Q: The target is alpha-ribazole phosphatase/probable phosphoglycerate mutase.

Target sequence: MAVKLIYETHAITVDNETGIATGWLPGELSARGRELAVELGVRRAGVDVVYSSDLRRAVQTAEVAFGGGREVLRDVRLRECDYGIYNGRPVDELARLRRRHVDVPWPGGQSYRQVVAETAAFLEEVMERWQGRTVLVIAHSANRWALQNLLHGVPLEELVDAPFDWRPGWEYSLA

Starting minibinder: MTKEEAKKLAKKLMKEIAAEPEEMEGEKAHAARVRRNKKRLRELIKINPNLKRDAEPYLYDII

Here is the predicted structure of the unmutated complex.
């Protein structure tokens, strides 16, 4: 039996509202983000397993969503791309450069190809442990792009330049 | 356009942003559609500011 993987992005942060690319820095959910995290918890109450990125905004999303009433498995392989010296810079500045960092790391950080590799290793573990289960992942845009690349063969160059097409969860089947 | 008309259209645009790409829609065409819908949604909020709260997850690049 396959794994049903549900990907959710972390809820809205103060940095999202002010146009800051947080990367590996700690970020805080905004007031609206906390409301959206509650809604996430309601719609995902029925999943078998919950993973989150270990970055603060993902941890906060999971804590608000589930209230500490269930185990959340934190996994460093689910982190957003490390933008290196660009962590905390304006989103518009990164947007002009992002395509250059598909295969070349951000200075002091990661490439998006490295994020794909981390996400792939995570998926291998999920497929080994959770056959026949529904697994929720609370993570970041780079992980969404990695899933599209790994599971649907979409080139990263097309993904990193596209506007984020938010929805309340994406479903994937892992055979 | 009235505030109620703007609300109806905004709901449609949010569904379209969240929708899967059409079967024959390439990734570039999908991105263009999302970009157009976000732009239009921002204009509707100028007509009906009460839409902002529901529209926010569709407008921010959660990156």
């Amino acid at each position: 039996m396959a794994v049903k993987l549900i990907y959710e992005t972390h809820a809205i942060t103060v940095d999202n509202e002010t146009g800051i690319a947080t990367g590996w820095l700690p970020g805080e959910l905004s007031a609206r983000g906390r409301e959206l995290a509650v809604e996430l918890g309601v719609r995902r109450a029925g999943v078998d397993v919950v993973y989150s990125s270990d970055l603060r905004r993902a941890v906060q999303t999971a804590e608000v969503a589930f209230g500490g009433g269930r185990e959340v498995l934190r996994d460093v392989r689910l982190r957003e791309c490390d933008y290196g010296i660009y962590n905390g810079r304006p989103v518009d500045e990164l947007a002009r450069l992002r395509r250059r960092h598909v295969d070349v790391p951000w200075p002091g950080g990661q490439s998006y190809r490295q994020v794909v590799a981390e996400t792939a290793a995570f998926l291998e573990e999920v497929m080994e442990r959770w056959q026949g289960r529904t697994v929720l992942v609370i993570a970041h845009s780079a992980n969404r792009w990695a899933l599209q690349n790994l599971l649907h063969g979409v080139p990263l160059e097309e993904l990193v330049d596209a506007p984020f097409d938010w929805r309340p969860g994406w479903e994937y089947s892992l055979a | 356009m009235t505030k109620e008309e703007a609300k109806k259209l905004a709901k449609k645009l949010m569904k379209e942003i969240a929708a899967e790409p059409e079967e024959m829609e390439g990734e570039k065409a999908h991105a263009a559609r999302v970009r157009r819908n976000k732009k239009r949604l921002r204009e509707l909020i100028k007509i009906n500011p009460n839409l902002k709260r529901d529209a926010e997850p569709y407008l921010y690049d959660i990156i």

All structures and outcomes here are computed predictions, not measurements.

Is Y58F predicted to weaken or strengthen binding?

A: Neither; predicted binding is steady, and the starting design stays. The binder's Tyr58 rests against the target's Trp166, and phenylalanine does the same, so the hydroxyl appears dispensable.

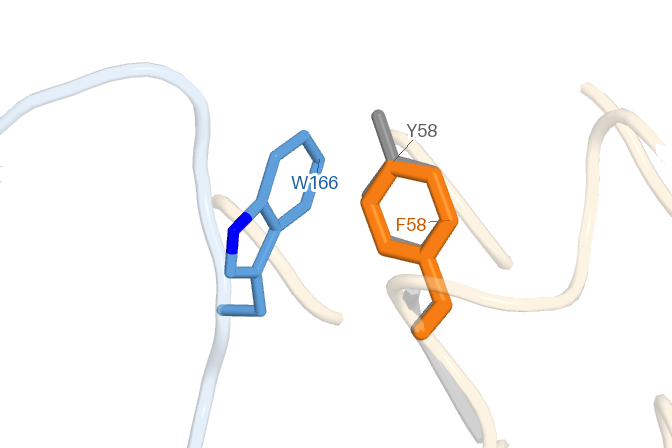
Y58F beside target Trp166, with the old side chain gray, the new one orange and target residues blue. In every panel, a dashed line is a polar contact in that particular model; the text goes by what most predictions agree on, which may be fewer bonds.

Q: Is E27L+I63R a predicted improvement or a regression?

A: An improvement, making this the best design so far. Binder Leu27 still touches target Glu158, probably without the repulsion between two glutamates. Ile63 only grazes the target, whereas Arg63 lies against its Ser141, Trp145 and Phe164, hydrogen-bonds to Ser141, and uses its backbone to bond with His10, Arg57 and His140, despite the like-charged Arg98 nearby. Neither mutation can take sole credit.

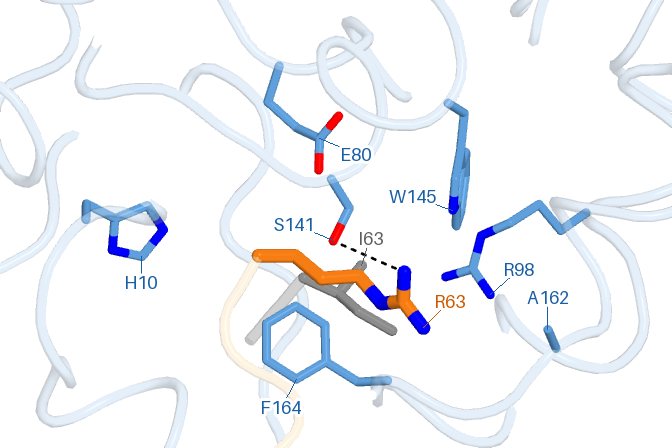
I63R among target His10, Arg98, Ser141, Trp145 and Phe164.

Q: What is the net effect of adding D61I?

A: A loss in predicted binding. Like Asp61, binder Ile61 touches target Val91 and hydrogen-bonds through its backbone to Asn16, but binder Arg63 loses contact with target Phe164. A branched, nonpolar side chain may suit this loop less well.

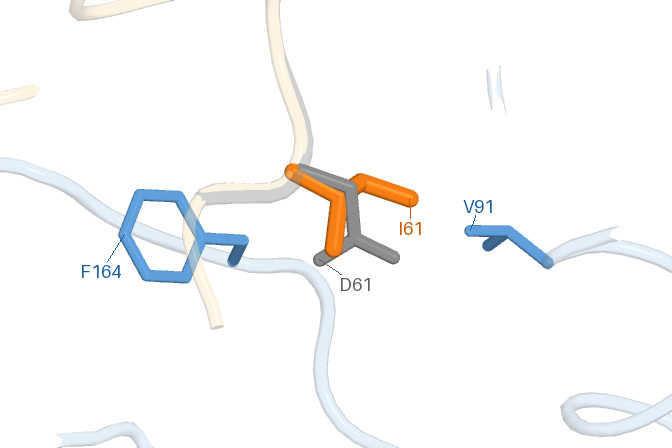
D61I near target Val91 and Phe164.

Q: Is the Y58I+I62V mutant expected to be a stronger binder?

A: No, it is predicted to be far weaker. Isoleucine at binder position 58 hardly reaches target Trp166, and the shorter Val62 gives up target Thr9 while keeping His10, Ile12, Asn16 and Phe164. Both mutations remove bulk, so looser packing at either site could be responsible.

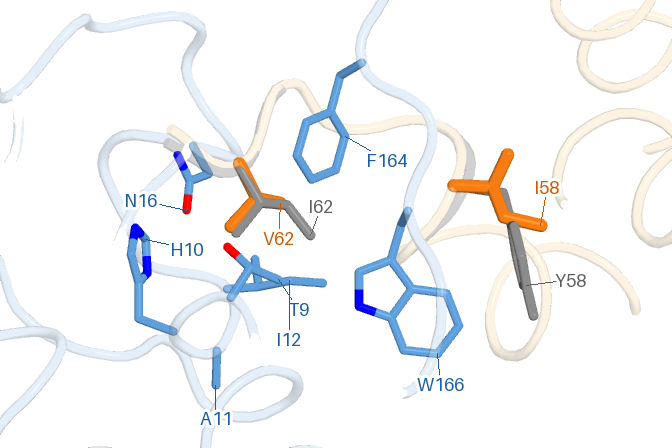
Y58I+I62V with target Thr9, His10, Ile12, Phe164 and Trp166.

Q: Which binds more tightly in the predictions, E20R+R35K or the best design so far?

A: The best design so far. The salt bridge from binder Glu20 to target Arg167 gives way to two neighboring positive charges. Binder Lys35 also lacks the arginine's hydrogen bond to the backbone of target Asp161 and only brushes Pro163. Either change could explain the loss.

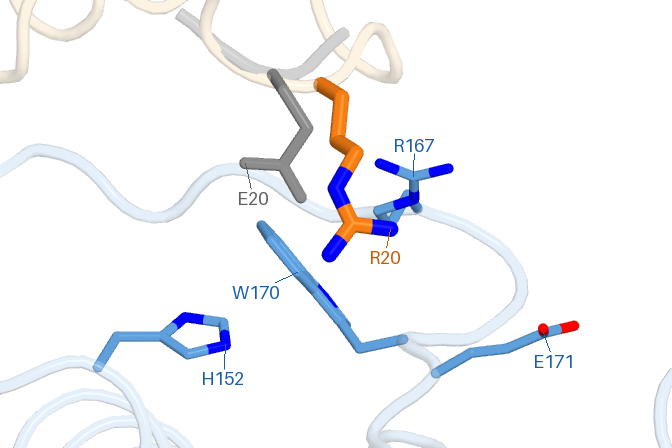
E20R near target Arg167 and Trp170.

Q: Does A32K+R63I weaken or strengthen predicted binding?

A: Neither; it holds level, and the pair is not kept. Binder position 32 makes no lasting target contact either way. Ile63 gives up several of the arginine's contacts, but meets target Thr9, Ile12 and Trp166 and bonds to Ser141 through its backbone. This suggests that arginine is not essential there.

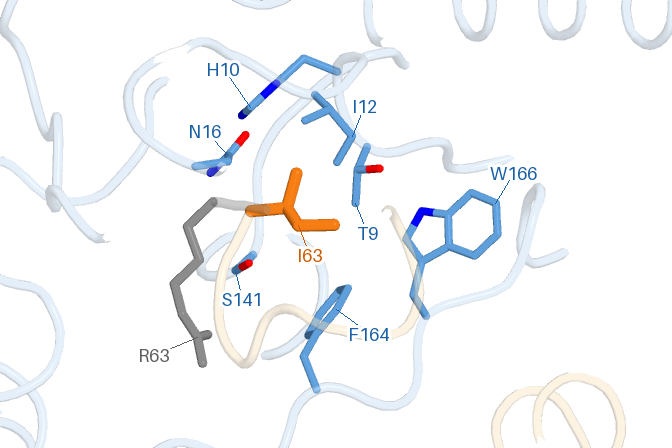
R63I among target Thr9, Ile12, Ser141 and Trp166.

Q: Is E56H an improvement or a regression?

A: A large predicted regression. Binder Glu56 forms a salt bridge with target Arg32, which a mostly neutral histidine would be unlikely to replace. The mutant cannot be placed reliably on the target, so its new contacts are unknown.

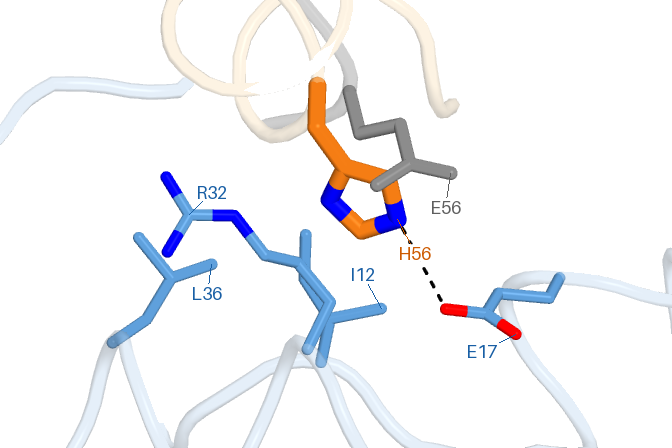
E56H with target Ile12, Glu17, Arg32 and Leu36.

Q: What is the net effect of E56Y+D61E?

A: A large loss in modelled binding. Binder Tyr56 touches target Ile12, Glu17 and Arg32 and hydrogen-bonds to Glu17, but the salt bridge is gone. Binder Glu61 trades target Val91 for contact and a hydrogen bond with Phe164. The new contacts apparently fail to compensate, though the two effects cannot be separated.

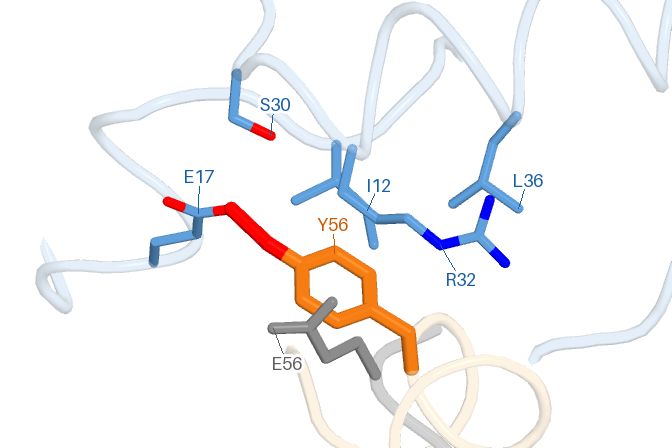
E56Y beside target Ile12, Glu17 and Arg32.

Q: Is the R35M mutant a stronger binder?

A: No, it is predicted to be weaker. Methionine preserves the contact with target Pro163 but cannot donate the arginine's hydrogen bond to the Asp161 backbone, so packing alone seems insufficient. Binder Arg63 also loses its bonds to target His140 and Ser141.

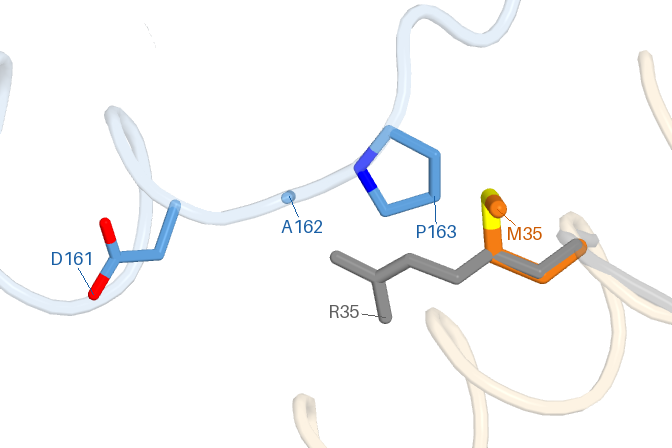
R35M beside target Asp161, Ala162 and Pro163.

Q: Compare R35E with the best design so far: which is expected to bind more tightly?

A: The best design so far, by a wide margin. Glutamate loses the bond to target Asp161 and most of the contact with Pro163. It also brings negative charge toward an acidic stretch of the target, which may be why it fares worse than methionine.

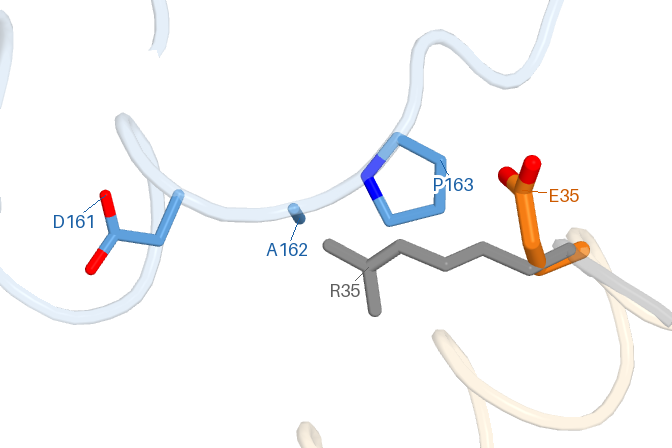
R35E beside target Asp161, Ala162 and Pro163.

Q: Does R33I weaken or strengthen binding?

A: It strengthens predicted binding and is carried forward. Neither Arg33 nor Ile33 of the binder touches the target consistently, although binder His30 gains a hydrogen bond to target Asp165. The effect may be indirect, through how the binder's second helix sits.

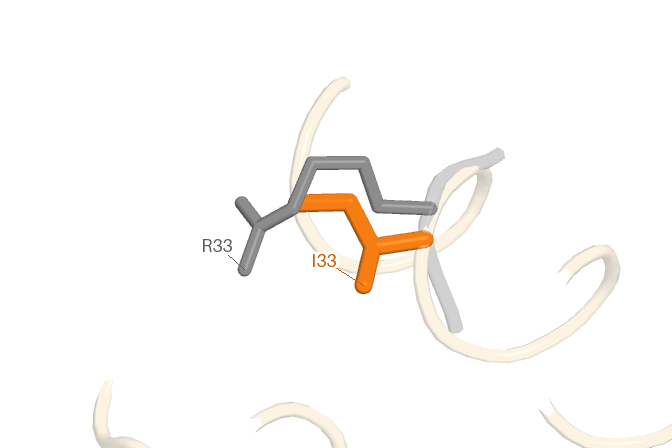
R33I, with no target residue close enough to draw.

Q: Is L27N an improvement or a regression over that design?

A: A large regression in the predictions. Binder Leu27 leans on target Glu158, while the polar asparagine scarcely reaches it, suggesting that nonpolar packing matters here. Farther away, binder Arg63 loses its backbone bonds to target His10 and Arg57 and gains a bond to Ala162.

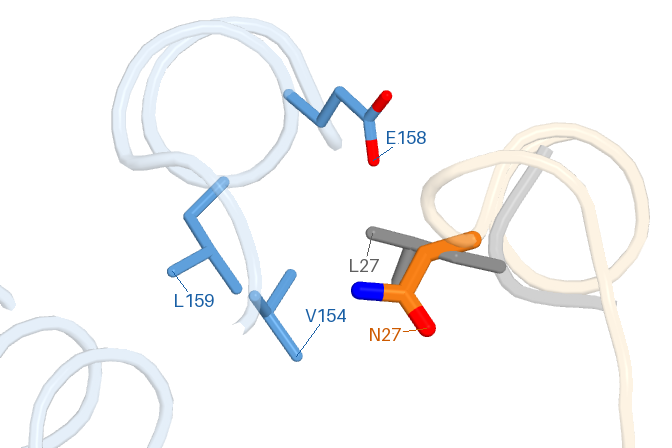
L27N near target Val154, Glu158 and Leu159.

Q: What net effect does R35Y+R53D have?

A: A large loss in computed binding. Binder Tyr35 makes no stable target contact, giving up Asp161 and Pro163. Binder Asp53 keeps its backbone bond to target Arg32, but loses the arginine's packing there and its salt bridge to target Glu35. Both mutations plausibly contribute.

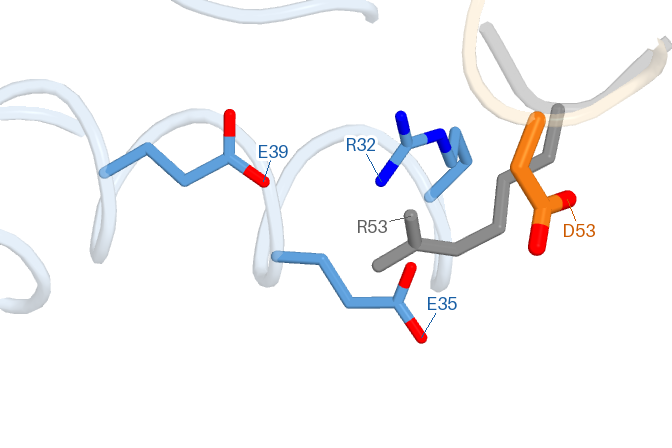
R53D near target Arg32, Glu35 and Glu39.

Q: Does D61S make a stronger binder?

A: No, a far weaker one is predicted. Serine retains the backbone bond to target Asn16 but loses Val91, and binder Arg63 loses its bonds to target His140 and Ser141 and its contact with Phe164. Since isoleucine also falls short, Asp61 may help position the binder's tail.

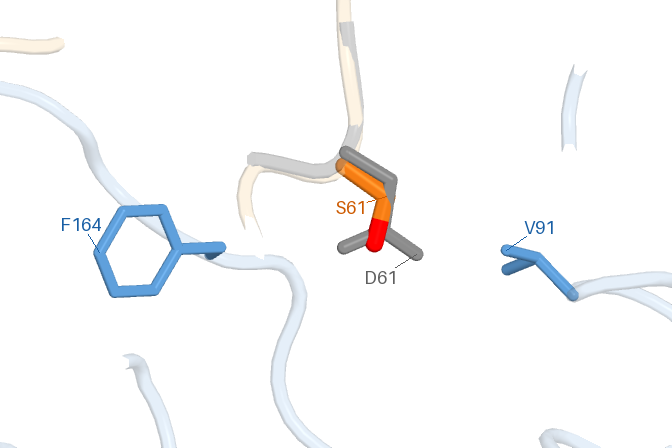
D61S near target Val91 and Phe164.

Q: Which is modelled to bind more tightly, Y60F or the best design so far?

A: The best design so far. Both rings lie against target Ile12, Asn16 and Glu17, so the local contacts do not explain the drop. Binder Arg63 loses its hydrogen bond to target Ser141, but any link to the missing hydroxyl is uncertain.

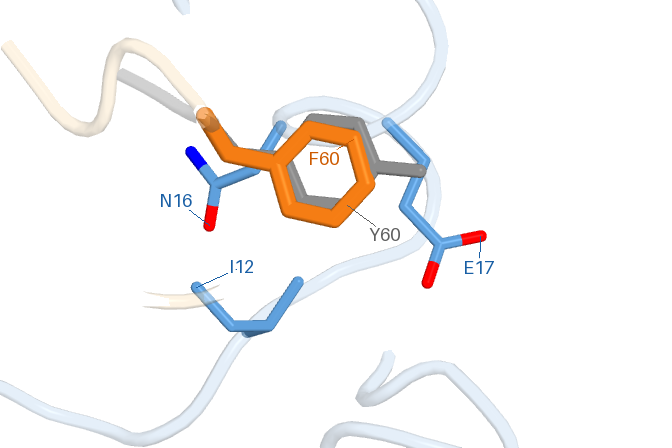
Y60F with target Ile12, Asn16 and Glu17.

Q: Does I17Q+R35N weaken or strengthen binding?

A: It greatly weakens predicted binding. Binder Ile17 sits against target Asp165, which glutamine only skims. Binder Asn35 still touches target Pro163 but lacks the bond to Asp161, probably because it is too short. The share of each mutation is unresolved.

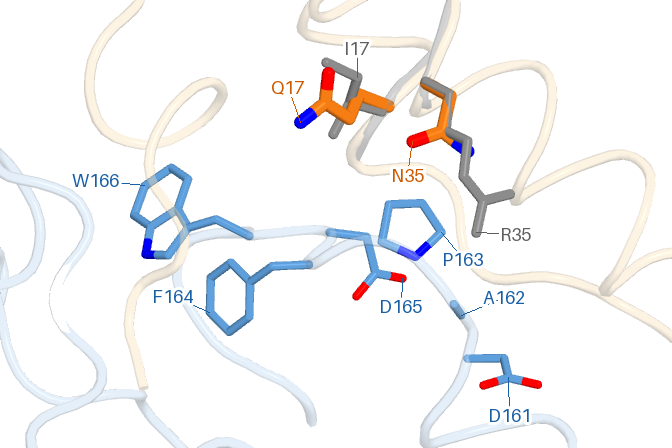
I17Q+R35N along target Asp161, Pro163, Phe164 and Asp165.

Q: Is A18D+L27W an improvement or a regression?

A: A predicted regression. Binder Asp18 keeps the backbone bond to target Arg167 but loses alanine's snug contact with it. Binder Trp27 spreads beyond target Glu158 to Val154, Leu159 and Ala162, while binder Ile62 slips off target Thr9 and Asn16. The bulky ring may shift the binder, or the aspartate may be at fault.

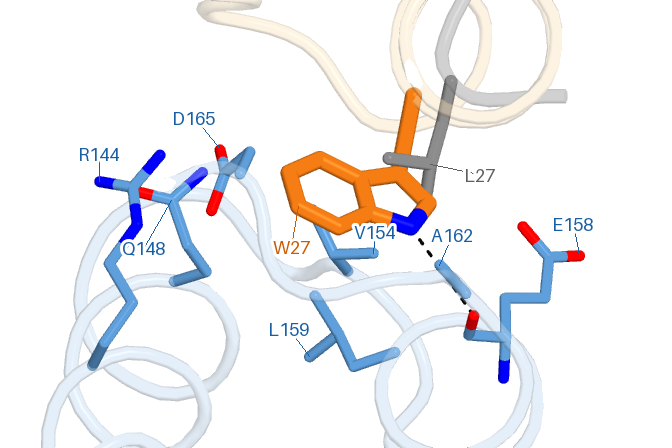
L27W among target Val154, Glu158, Leu159 and Ala162.

Q: What is the net effect of E56D?

A: Essentially none on predicted binding, so the binder keeps Glu56. The shorter aspartate preserves the salt bridge to target Arg32. Together with the histidine and tyrosine mutants, this suggests that charge matters more here than length.

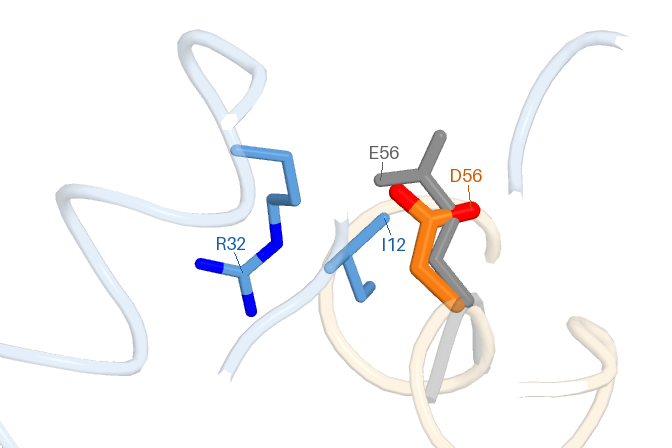
E56D beside target Ile12 and Arg32.

Q: Is the E25G mutant a stronger binder?

A: Yes, it is predicted to be stronger, and the mutation is kept. This binder loop position has no persistent target contact before or after. Binder Leu27 and Ala31 gain contacts with target Leu159 and Ala162, respectively, while target Asp165 loses its bond to binder His30 and its contact with Val34. Glycine's flexibility may let the adjoining helix settle differently.

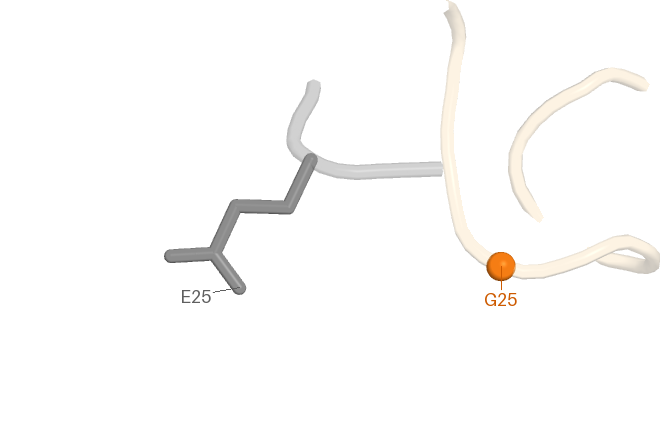
E25G, with the old binder laid onto the new pose and no target residue close enough to draw.

Q: Which design is best overall?

A: The one carrying E25G+E27L+R33I+I63R. It is predicted to bind far better than the start, with a confidently modelled interface.

Final sequence: MTKEEAKKLAKKLMKEIAAEPEEMGGLKAHAAIVRRNKKRLRELIKINPNLKRDAEPYLYDIR

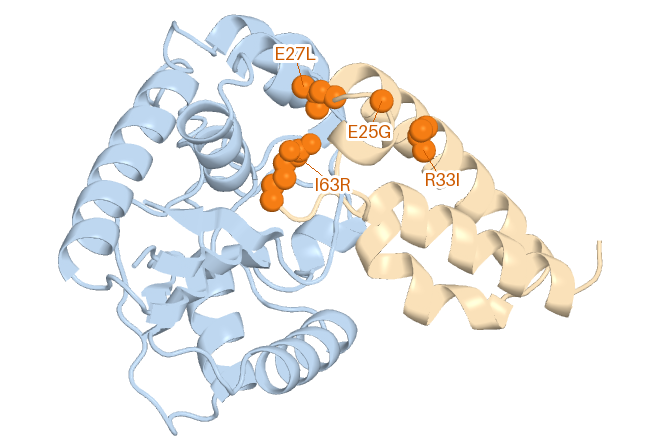
The final complex, with the target pale blue, the binder pale orange and side chains that differ from the start as orange spheres.

Q: What does this target want from a binder?

A: The predictions favor arginine at binder position 35, reaching the backbone of target Asp161 while lying on Pro163, and an acidic residue at 56 to pair with target Arg32. In the binder's tail, they favor Tyr60 and Asp61 near target Asn16. Leucine suits position 27, against target Glu158 and Leu159, and binder Gly25 and Ile33 seem to help indirectly.

Evidence from paired mutations is less certain, but supports binder Glu20 opposite target Arg167, binder Arg53 opposite target Glu35, an aromatic ring at 58 on target Trp166, and nonpolar Ile17, Ala18 and Ile62 in the binder. Position 63 appears to accept arginine or isoleucine.

The predictions disfavor removing the charge at 56, shortening or reversing the charge of Arg35, putting a small polar residue at 27, and trimming the tail's side chains at 60 to 62. Extra contacts from a bulkier residue do not by themselves promise a better design.